# Mutating a nanobody against a GyrI-like protein

The binder covers a largely helical surface of a GyrI-like domain-containing protein from Pseudomonadota, with aromatic side chains in the helices and charged ones nearby. It is a nanobody that makes most of its contacts through CDR3. All structures and binding effects here are computed, not measured.

Target: MEVVEQGGMTVAGVLVQAPWQRLWDEVPKAWQQVFQRAPELQALQQGPFMDVSLGLVDSAYLQLVGVRLREGAAVPRGFTAVHIPAQKLLRHRHVGPAAGIADSFGAMYAWARRHGVALGDFKLDFGYLPSGDETEHELLAGLLPEVAWRSAHAG

Starting nanobody: QVQLQESGGGLVQAGGSLRLSCAASGNTSSIGTMGWYRQAPGKEREFVASISLYGSTKYADSVKGRFTISRDNAKNTVYLQMNSLKPEDTAVYYCAVTAYSRYAPDHGREYWGQGTQVTVSS

Structure prediction before any mutation:
């Protein structure tokens, strides 16, 4: 568990906006779209595929799945892009299967409570592979007060 | 889809022991946390114990030191060893699991068993 200063980033991918109970069905469809374009994205991405929990807007959760773009990379046609400003995040390395990631996030929030660190709903999860063979994820949670993300207009 | 089947409930004298089992079937590779809840007549369902995929446990204060949760990941089965039973432990015990998609691993879906009756006579 480590509080880090993360520089700003642009994330491009497929956006899901849905109630909590529908994310189980909708997010896999978004990943399918992203992974179908994986060969195209390799020249544009900085680091592994990733998932962003952008928070709650009008009673719907916003999840963006895709890639962090390299500096100067164009947003792929048909992808949604957001800019995430520089901010402090709590970082944790998850080793193990995806079924354990929720427990890892739970441990991060428990650690934060013990150490007087206030976390919000903003989350990052890096480490997805098109093959599905990943064994590690880098997990990050945003400190309060939350830093607003914004749409990136790259057209 | 995950299906859960509890077993091991019954009638026991105060001070006795029971072992509950809950076997999961279906999409078992998605299962993270497994646990037990109980509901006595006229009361709200309450947490009893849980165990993470990696073996980390939590217990309600009312059962600490008397109940032990364990799991066998190869059999997709969670157990609750209940010792030093009291009449206050009388309830329907429900197995619950949280399943996670690889694609949305922090958005779990809960699955519940139909429950098994535990009755502790004085």
């Amino acid at each position: 568990m480590e509080v880090v200063e993360q520089g700003g980033m642009t994330v491009a991918g497929v956006l899901v906006q849905a109630p909590w109970q529908r994310l189980w069905d909708e997010v896999p469809k978004a990943w399918q779209q992203v992974f179908q374009r994986a060969p195209e994205l390799q020249a544009l991405q900085q680091g592994p595929f990733m998932d962003v929990s952008l928070g709650l807007v009008d009673s719907a959760y916003l999840q963006l799945v895709g890639v962090r773009l390299r500096e100067g990379a164009a947003v792929p046609r048909g992808f949604t892009a957001v800019h995430i400003p520089a901010q402090k995040l709590l970082r944790h390395r998850h080793v193990g299967p995806a079924a354990g990631i929720a427990d890892s996030f739970g441990a991060m929030y428990a650690w934060a409570r013990r150490h007087g660190v206030a976390l919000g709903d903003f989350k990052l999860d890096f480490g997805y592979l098109p093959s599905g063979d990943e064994t590690e994820h880098e997990l990050l949670a945003g400190l309060l007060p939350e830093v607003a993300w914004r749409s990136a207009h790259a057209g | 889809q995950v299906q859960l089947q509890e077993s091991g409930g019954g009638l026991v004298q105060a001070g006795g022991s029971l072992r509950l089992s809950c076997a999961a079937s279906g999409n078992t590779s998605s299962i993270g946390t497994m646990g037990w809840y109980r509901q006595a007549p006229g009361k709200e369902r309450e947490f009893v114990a849980s165990i993470s995929l990696y073996g980390s446990t939590k217990y309600a204060d009312s059962v600490k030191g008397r109940f032990t949760i364990s799991r066998d990941n190869a059999k997709n089965t969670v157990y609750l060893q209940m010792n030093s039973l009291k009449p206050e432990d009388t309830a329907v015990y429900y197995c619950a699991v949280t399943a996670y998609s690889r694609y949305a691993p922090d958005h779990g879906r809960e699955y519940w068993g139909q429950g098994t009756q535990v009755t502790v006579s004085s």

Numbering runs sequentially along each chain, with no antibody scheme. Each trial mutates the working design, meaning the best so far, and is compared with it.

## 1. Tyr103 to Leu

Binder Tyr103, in CDR3, rests against target Pro28, Trp31 and Phe35, and its backbone hydrogen-bonds to Trp31. Honestly, the Leu mutant looks like a predicted improvement, and it becomes the working design. Leu loses Phe35 but keeps the rest, while binder Arg102 adds packing against target Glu134. A smaller nonpolar side chain may fit this hydrophobic patch more comfortably.

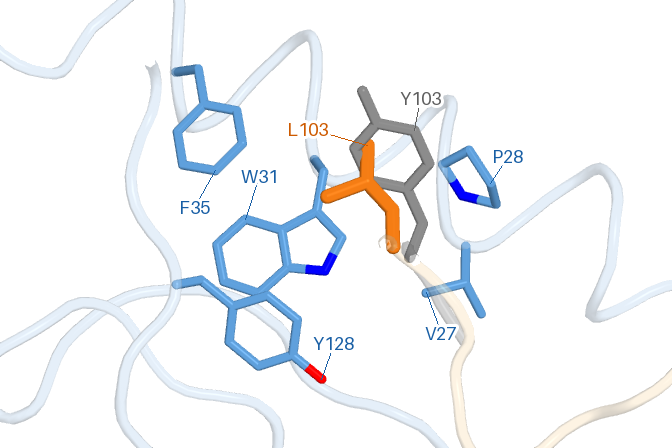
Tyr103 to Leu near target Pro28, Trp31 and Phe35, with the old side chain gray, the new one orange and target residues blue. In every panel, a dashed line is a polar contact in that particular model; the description keeps to bonds found in a majority of the models.

## 2. Arg102 to Asn

In CDR3, binder Arg102 contacts target Ala98, Gly132 and Glu134, forming a salt bridge with Glu134 and a hydrogen bond to the Leu129 backbone. With Asn, predicted engagement falls sharply. No reliable pose emerges, probably because Asn has neither the reach nor the charge for those interactions.

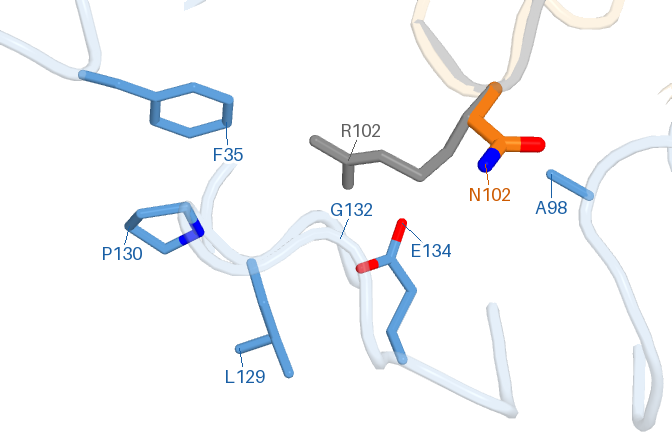
Arg102 to Asn beside target Ala98, Leu129 and Glu134.

## 3. Tyr111 to Leu

Binder Tyr111, late in CDR3, only grazes target Trp24. The Leu variant's predicted affinity comes out behind. Leu makes no consistent target contact, though losing such a faint one hardly explains the drop.

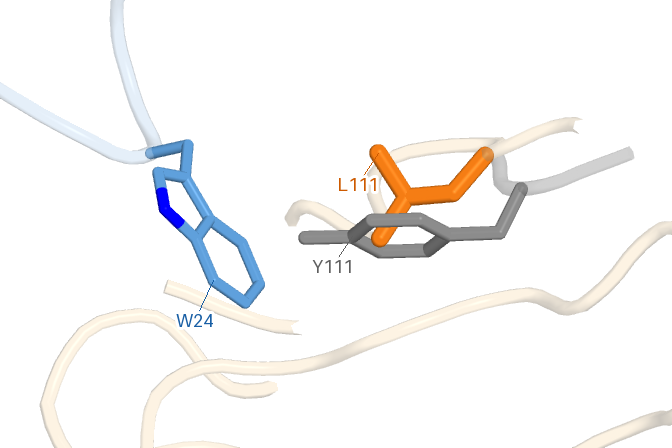
Tyr111 to Leu near target Trp24.

## 4. Tyr100 to Leu

Binder Tyr100, in CDR3, lies against target Ala99 and Ala102. Leu looks like a big step backward in the prediction. The complex has no dependable pose, suggesting that Leu cannot replace a broad ring over these small helical residues.

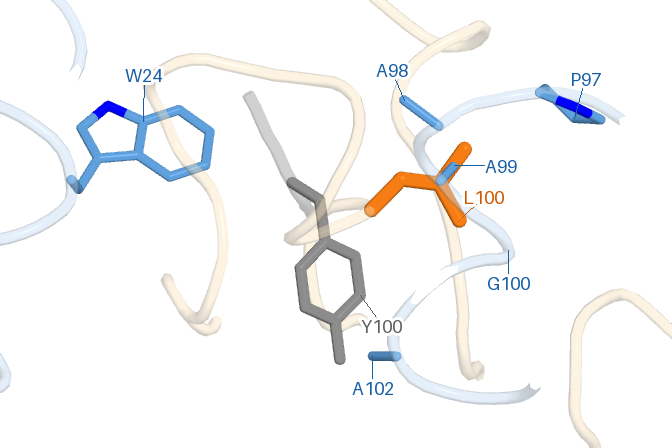
Tyr100 to Leu, overlaid on the earlier pose, by target Ala99 and Ala102.

## 5. Arg102 to Pro

Here binder Arg102, with its bonds to target Leu129 and Glu134, becomes Pro. Modelled engagement is greatly reduced, and the binder's placement is uncertain. Like Asn, Pro is short and uncharged, and it may also distort the loop.

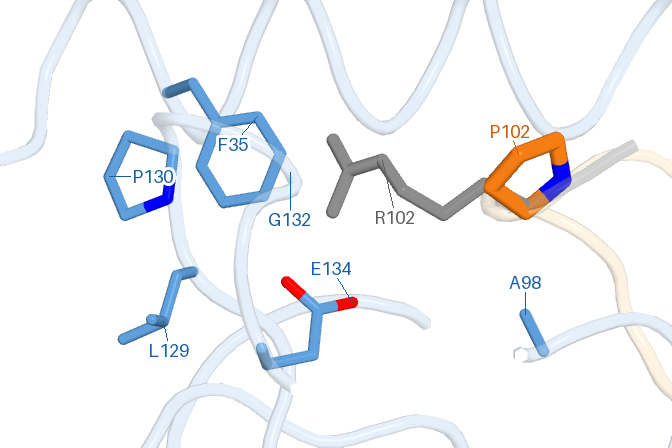
Arg102 to Pro beside target Leu129, Gly132 and Glu134.

## 6. Tyr100 to Glu

Glu replaces the binder ring covering target Ala99 and Ala102. Expected affinity comes out far behind, with no convincing pose. A charge suits two methyl groups poorly, but since Leu also falls short, the missing ring is the likelier common cause.

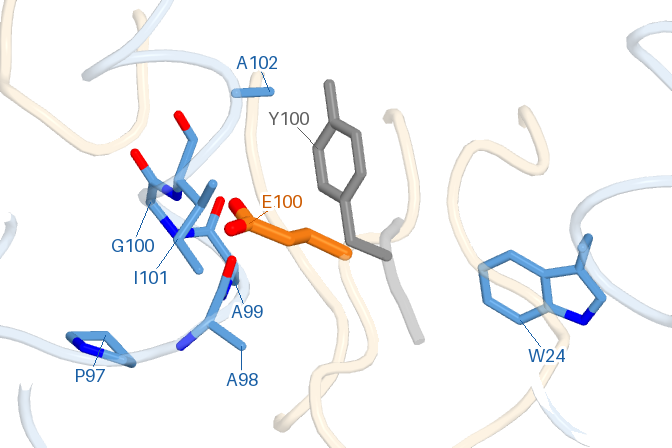
Tyr100 to Glu, placed on the earlier pose, near target Ala99 and Ala102.

## 7. Arg109 to Ala

Binder Arg109, in CDR3, leans on target Trp24 and forms a salt bridge with Asp25. The Ala mutant looks like a step backward for predicted binding. It still touches Trp24, so the lost charge pair probably accounts for the cost.

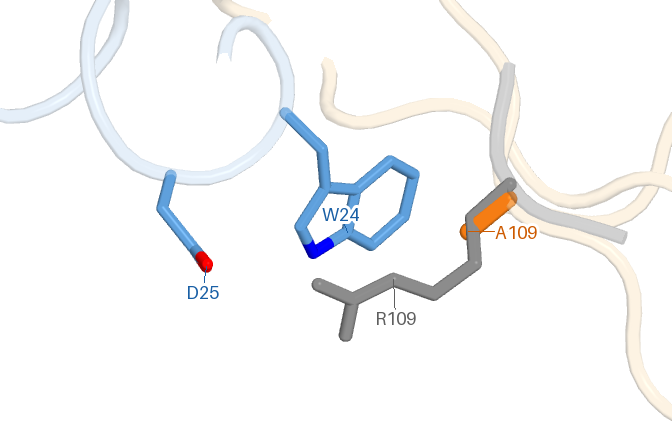
Arg109 to Ala next to target Trp24 and Asp25.

## 8. Gly32 to Gln

Binder Gly32, in CDR1, makes only glancing contact with target Ala99. Gln cuts predicted engagement severely and leaves no trustworthy pose. There may be little room here, or the loop may need glycine's backbone freedom.

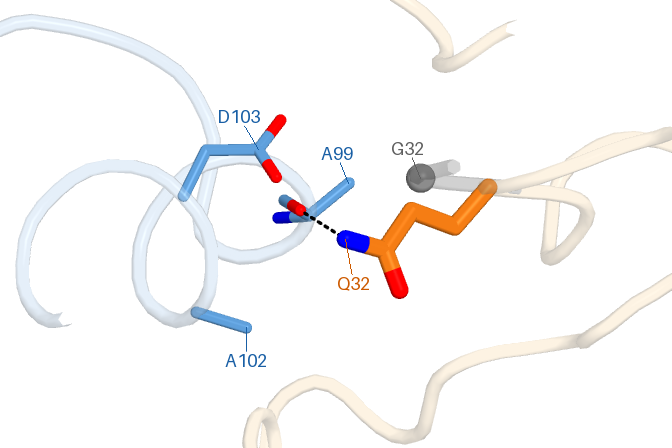
Gly32 to Gln near target Ala99, Ala102 and Asp103.

## 9. Asp106 to Ile

Binder Asp106, in CDR3, sits against target Phe105 and pairs with Lys123. The Ile variant's computed affinity comes out ahead, so it joins Leu103 in the working design.

Ile gives up the salt bridge and packs against target Ala102 and Phe105. Binder Leu103 gains target Phe35 and binder Ala104 gains target Pro28, while binder Ser101 loses target Trp24. Covering this nonpolar spot is apparently worth more than the charge pair, perhaps because Asp pays to shed water here.

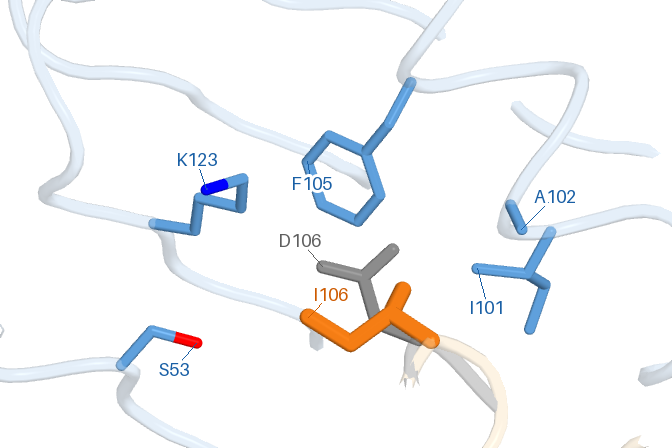
Asp106 to Ile among target Ala102, Phe105 and Lys123.

## 10. Ser29 to Leu

Binder Ser29, in CDR1, just brushes target Ala99. Honestly, Leu looks like a major predicted setback.

Leu reaches target Trp24, and binder Ser30 and Pro105 pick up target Ala99 and Ala98, respectively. However, binder Leu53 loses a backbone hydrogen bond to target Asp103. The added bulk may shift the binder into a poorer fit despite the new contacts.

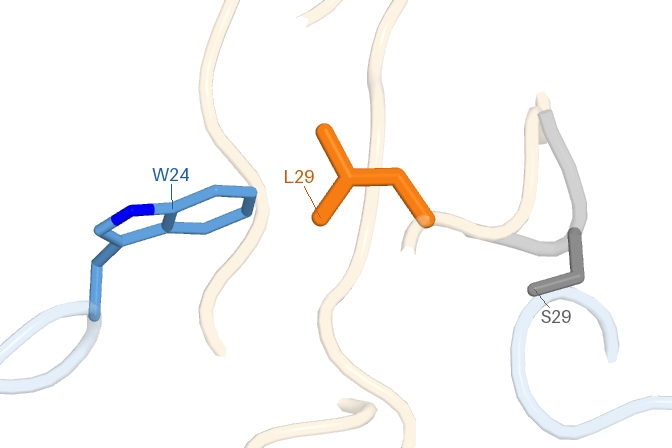
Ser29 to Leu near target Trp24, with the old binder overlaid on the new pose.

## 11. Ser30 to Thr

Binder Ser30, also in CDR1, skims target Ala99. Predicted engagement with Thr is comparable, so the working design keeps Ser. Thr touches just as lightly, and binder Ser101 regains target Trp24. There seems to be room for an extra methyl but little benefit from it.

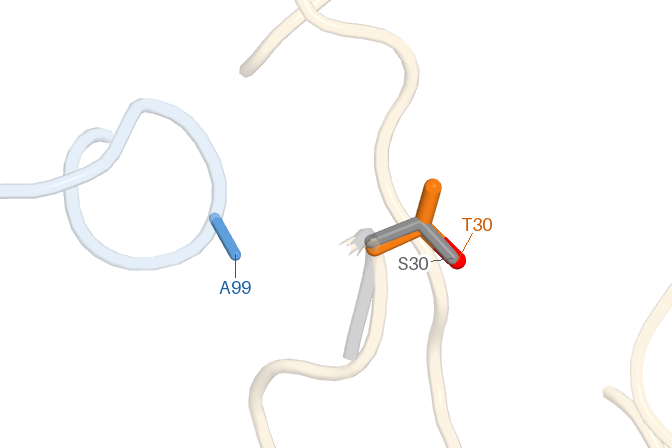
Ser30 to Thr near target Ala99.

## 12. Tyr100 to Ile

Ile takes the place of binder Tyr100 over target Ala99 and Ala102. Modelled affinity comes out well behind, by a large margin.

Of the two alanines, Ile reaches only Ala99. Binder Pro105 trades target Tyr128 for Ala98, and binder Ser101 picks up target Trp24. Hydrophobicity alone seems insufficient, and the ring may help position CDR3.

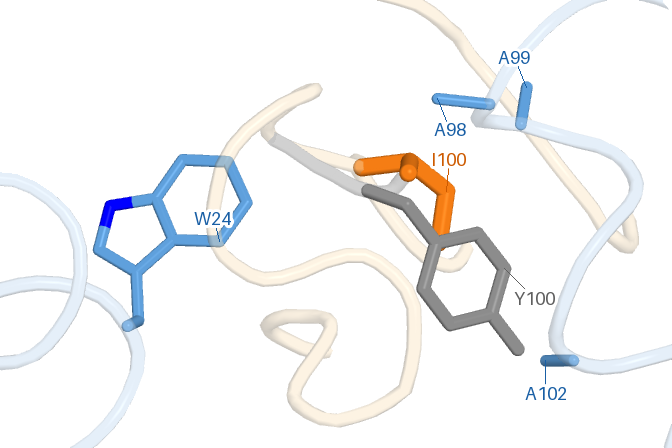
Tyr100 to Ile by target Ala98, Ala99 and Ala102.

## 13. Tyr54 to Glu

In the working design, binder Tyr54 of CDR2 rests on target Gly100. The Glu mutant looks like a wash in the prediction and is not kept. Glu makes only slight contact with target Val95, so this ring probably contributes little.

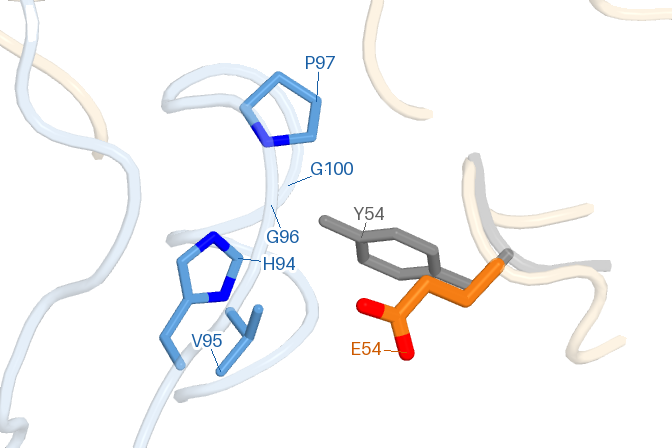
Tyr54 to Glu near target Val95 and Gly100.

## 14. Tyr100 to Asp

Binder Tyr100, which spans target Ala99 and Ala102, becomes Asp. Computed engagement drops steeply, and no pose can be trusted. Asp is short and charged, and like the earlier replacements it presumably misses the ring's broad surface.

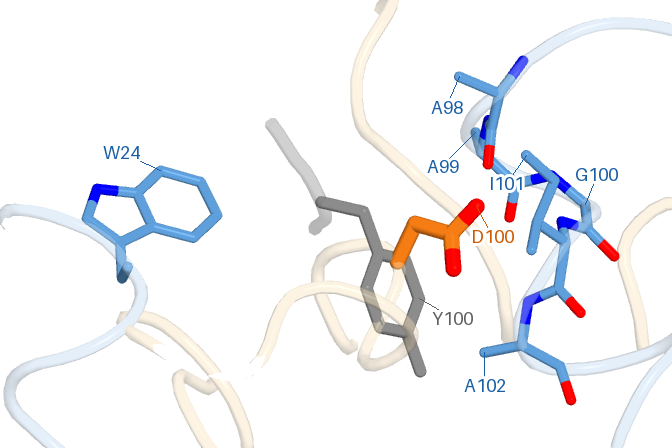
Tyr100 to Asp, superimposed on the earlier pose, near target Ala99 and Ala102.

## 15. Gly32 to Ile

Ile replaces binder Gly32, which lightly touches target Ala99. Predicted affinity comes out far behind.

Ile packs against that alanine, but binder Leu53 loses both its contact with it and its backbone hydrogen bond to target Asp103. Binder Pro105 also loses target Tyr128. Taken with Gln, this suggests that bulk here, polar or not, disturbs neighboring contacts.

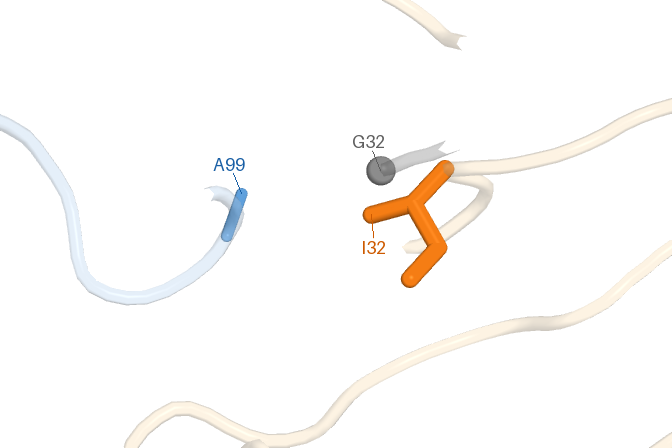
Gly32 to Ile beside target Ala99.

## 16. Ser52 to Lys

Binder Ser52, in CDR2, has a faint contact with target Asp103. Lys looks like a wash for predicted binding, so Ser stays. Lys lies against Asp103 without forming a salt bridge, while binder Ala104 loses target Val27. The gain and loss may cancel.

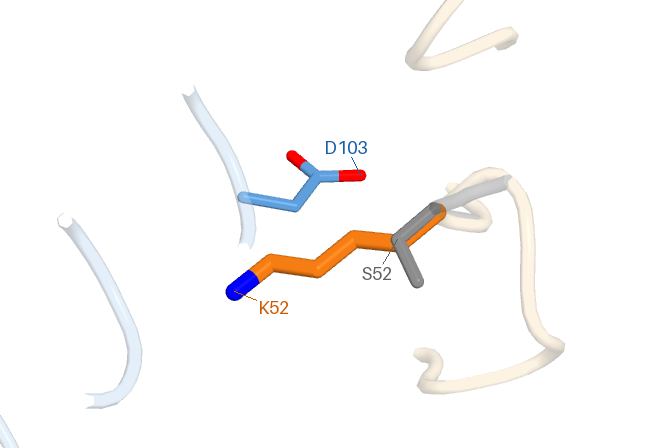
Ser52 to Lys next to target Asp103.

## What this target wants from a binder

The best design overall carries Tyr103 to Leu and Asp106 to Ile. It is predicted to bind far better than the starting nanobody, with moderate confidence in the modelled interface.

Final nanobody: QVQLQESGGGLVQAGGSLRLSCAASGNTSSIGTMGWYRQAPGKEREFVASISLYGSTKYADSVKGRFTISRDNAKNTVYLQMNSLKPEDTAVYYCAVTAYSRLAPIHGREYWGQGTQVTVSS

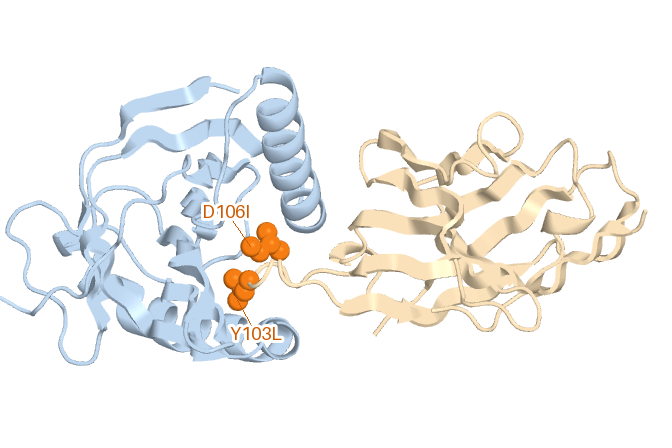
The final complex, with the target pale blue, the binder pale orange and the mutated side chains as orange spheres.

The predictions favor a CDR3 with aliphatic side chains on the target's nonpolar patches: Leu103 against target Pro28, Trp31, Phe35 and Tyr128, and Ile106 against target Ala102 and Phe105. They also favor keeping binder Tyr100 over target Ala99 and Ala102, although other aromatics are untested. Long, positive side chains suit binder position 102, facing target Glu134 and the Leu129 backbone, and position 109, facing target Asp25. Binder Tyr111 is preferred to Leu, for unclear reasons.

Binder Pro105 and His107 add packing, and Thr33 hydrogen-bonds to target Asp103, but these positions are untested. Binder positions 30, 52 and 54 tolerate the one substitution tried at each. The predictions argue against shortening either arginine, removing the Tyr100 ring, or adding bulk at binder Ser29 or Gly32, even when that bulk makes a new contact.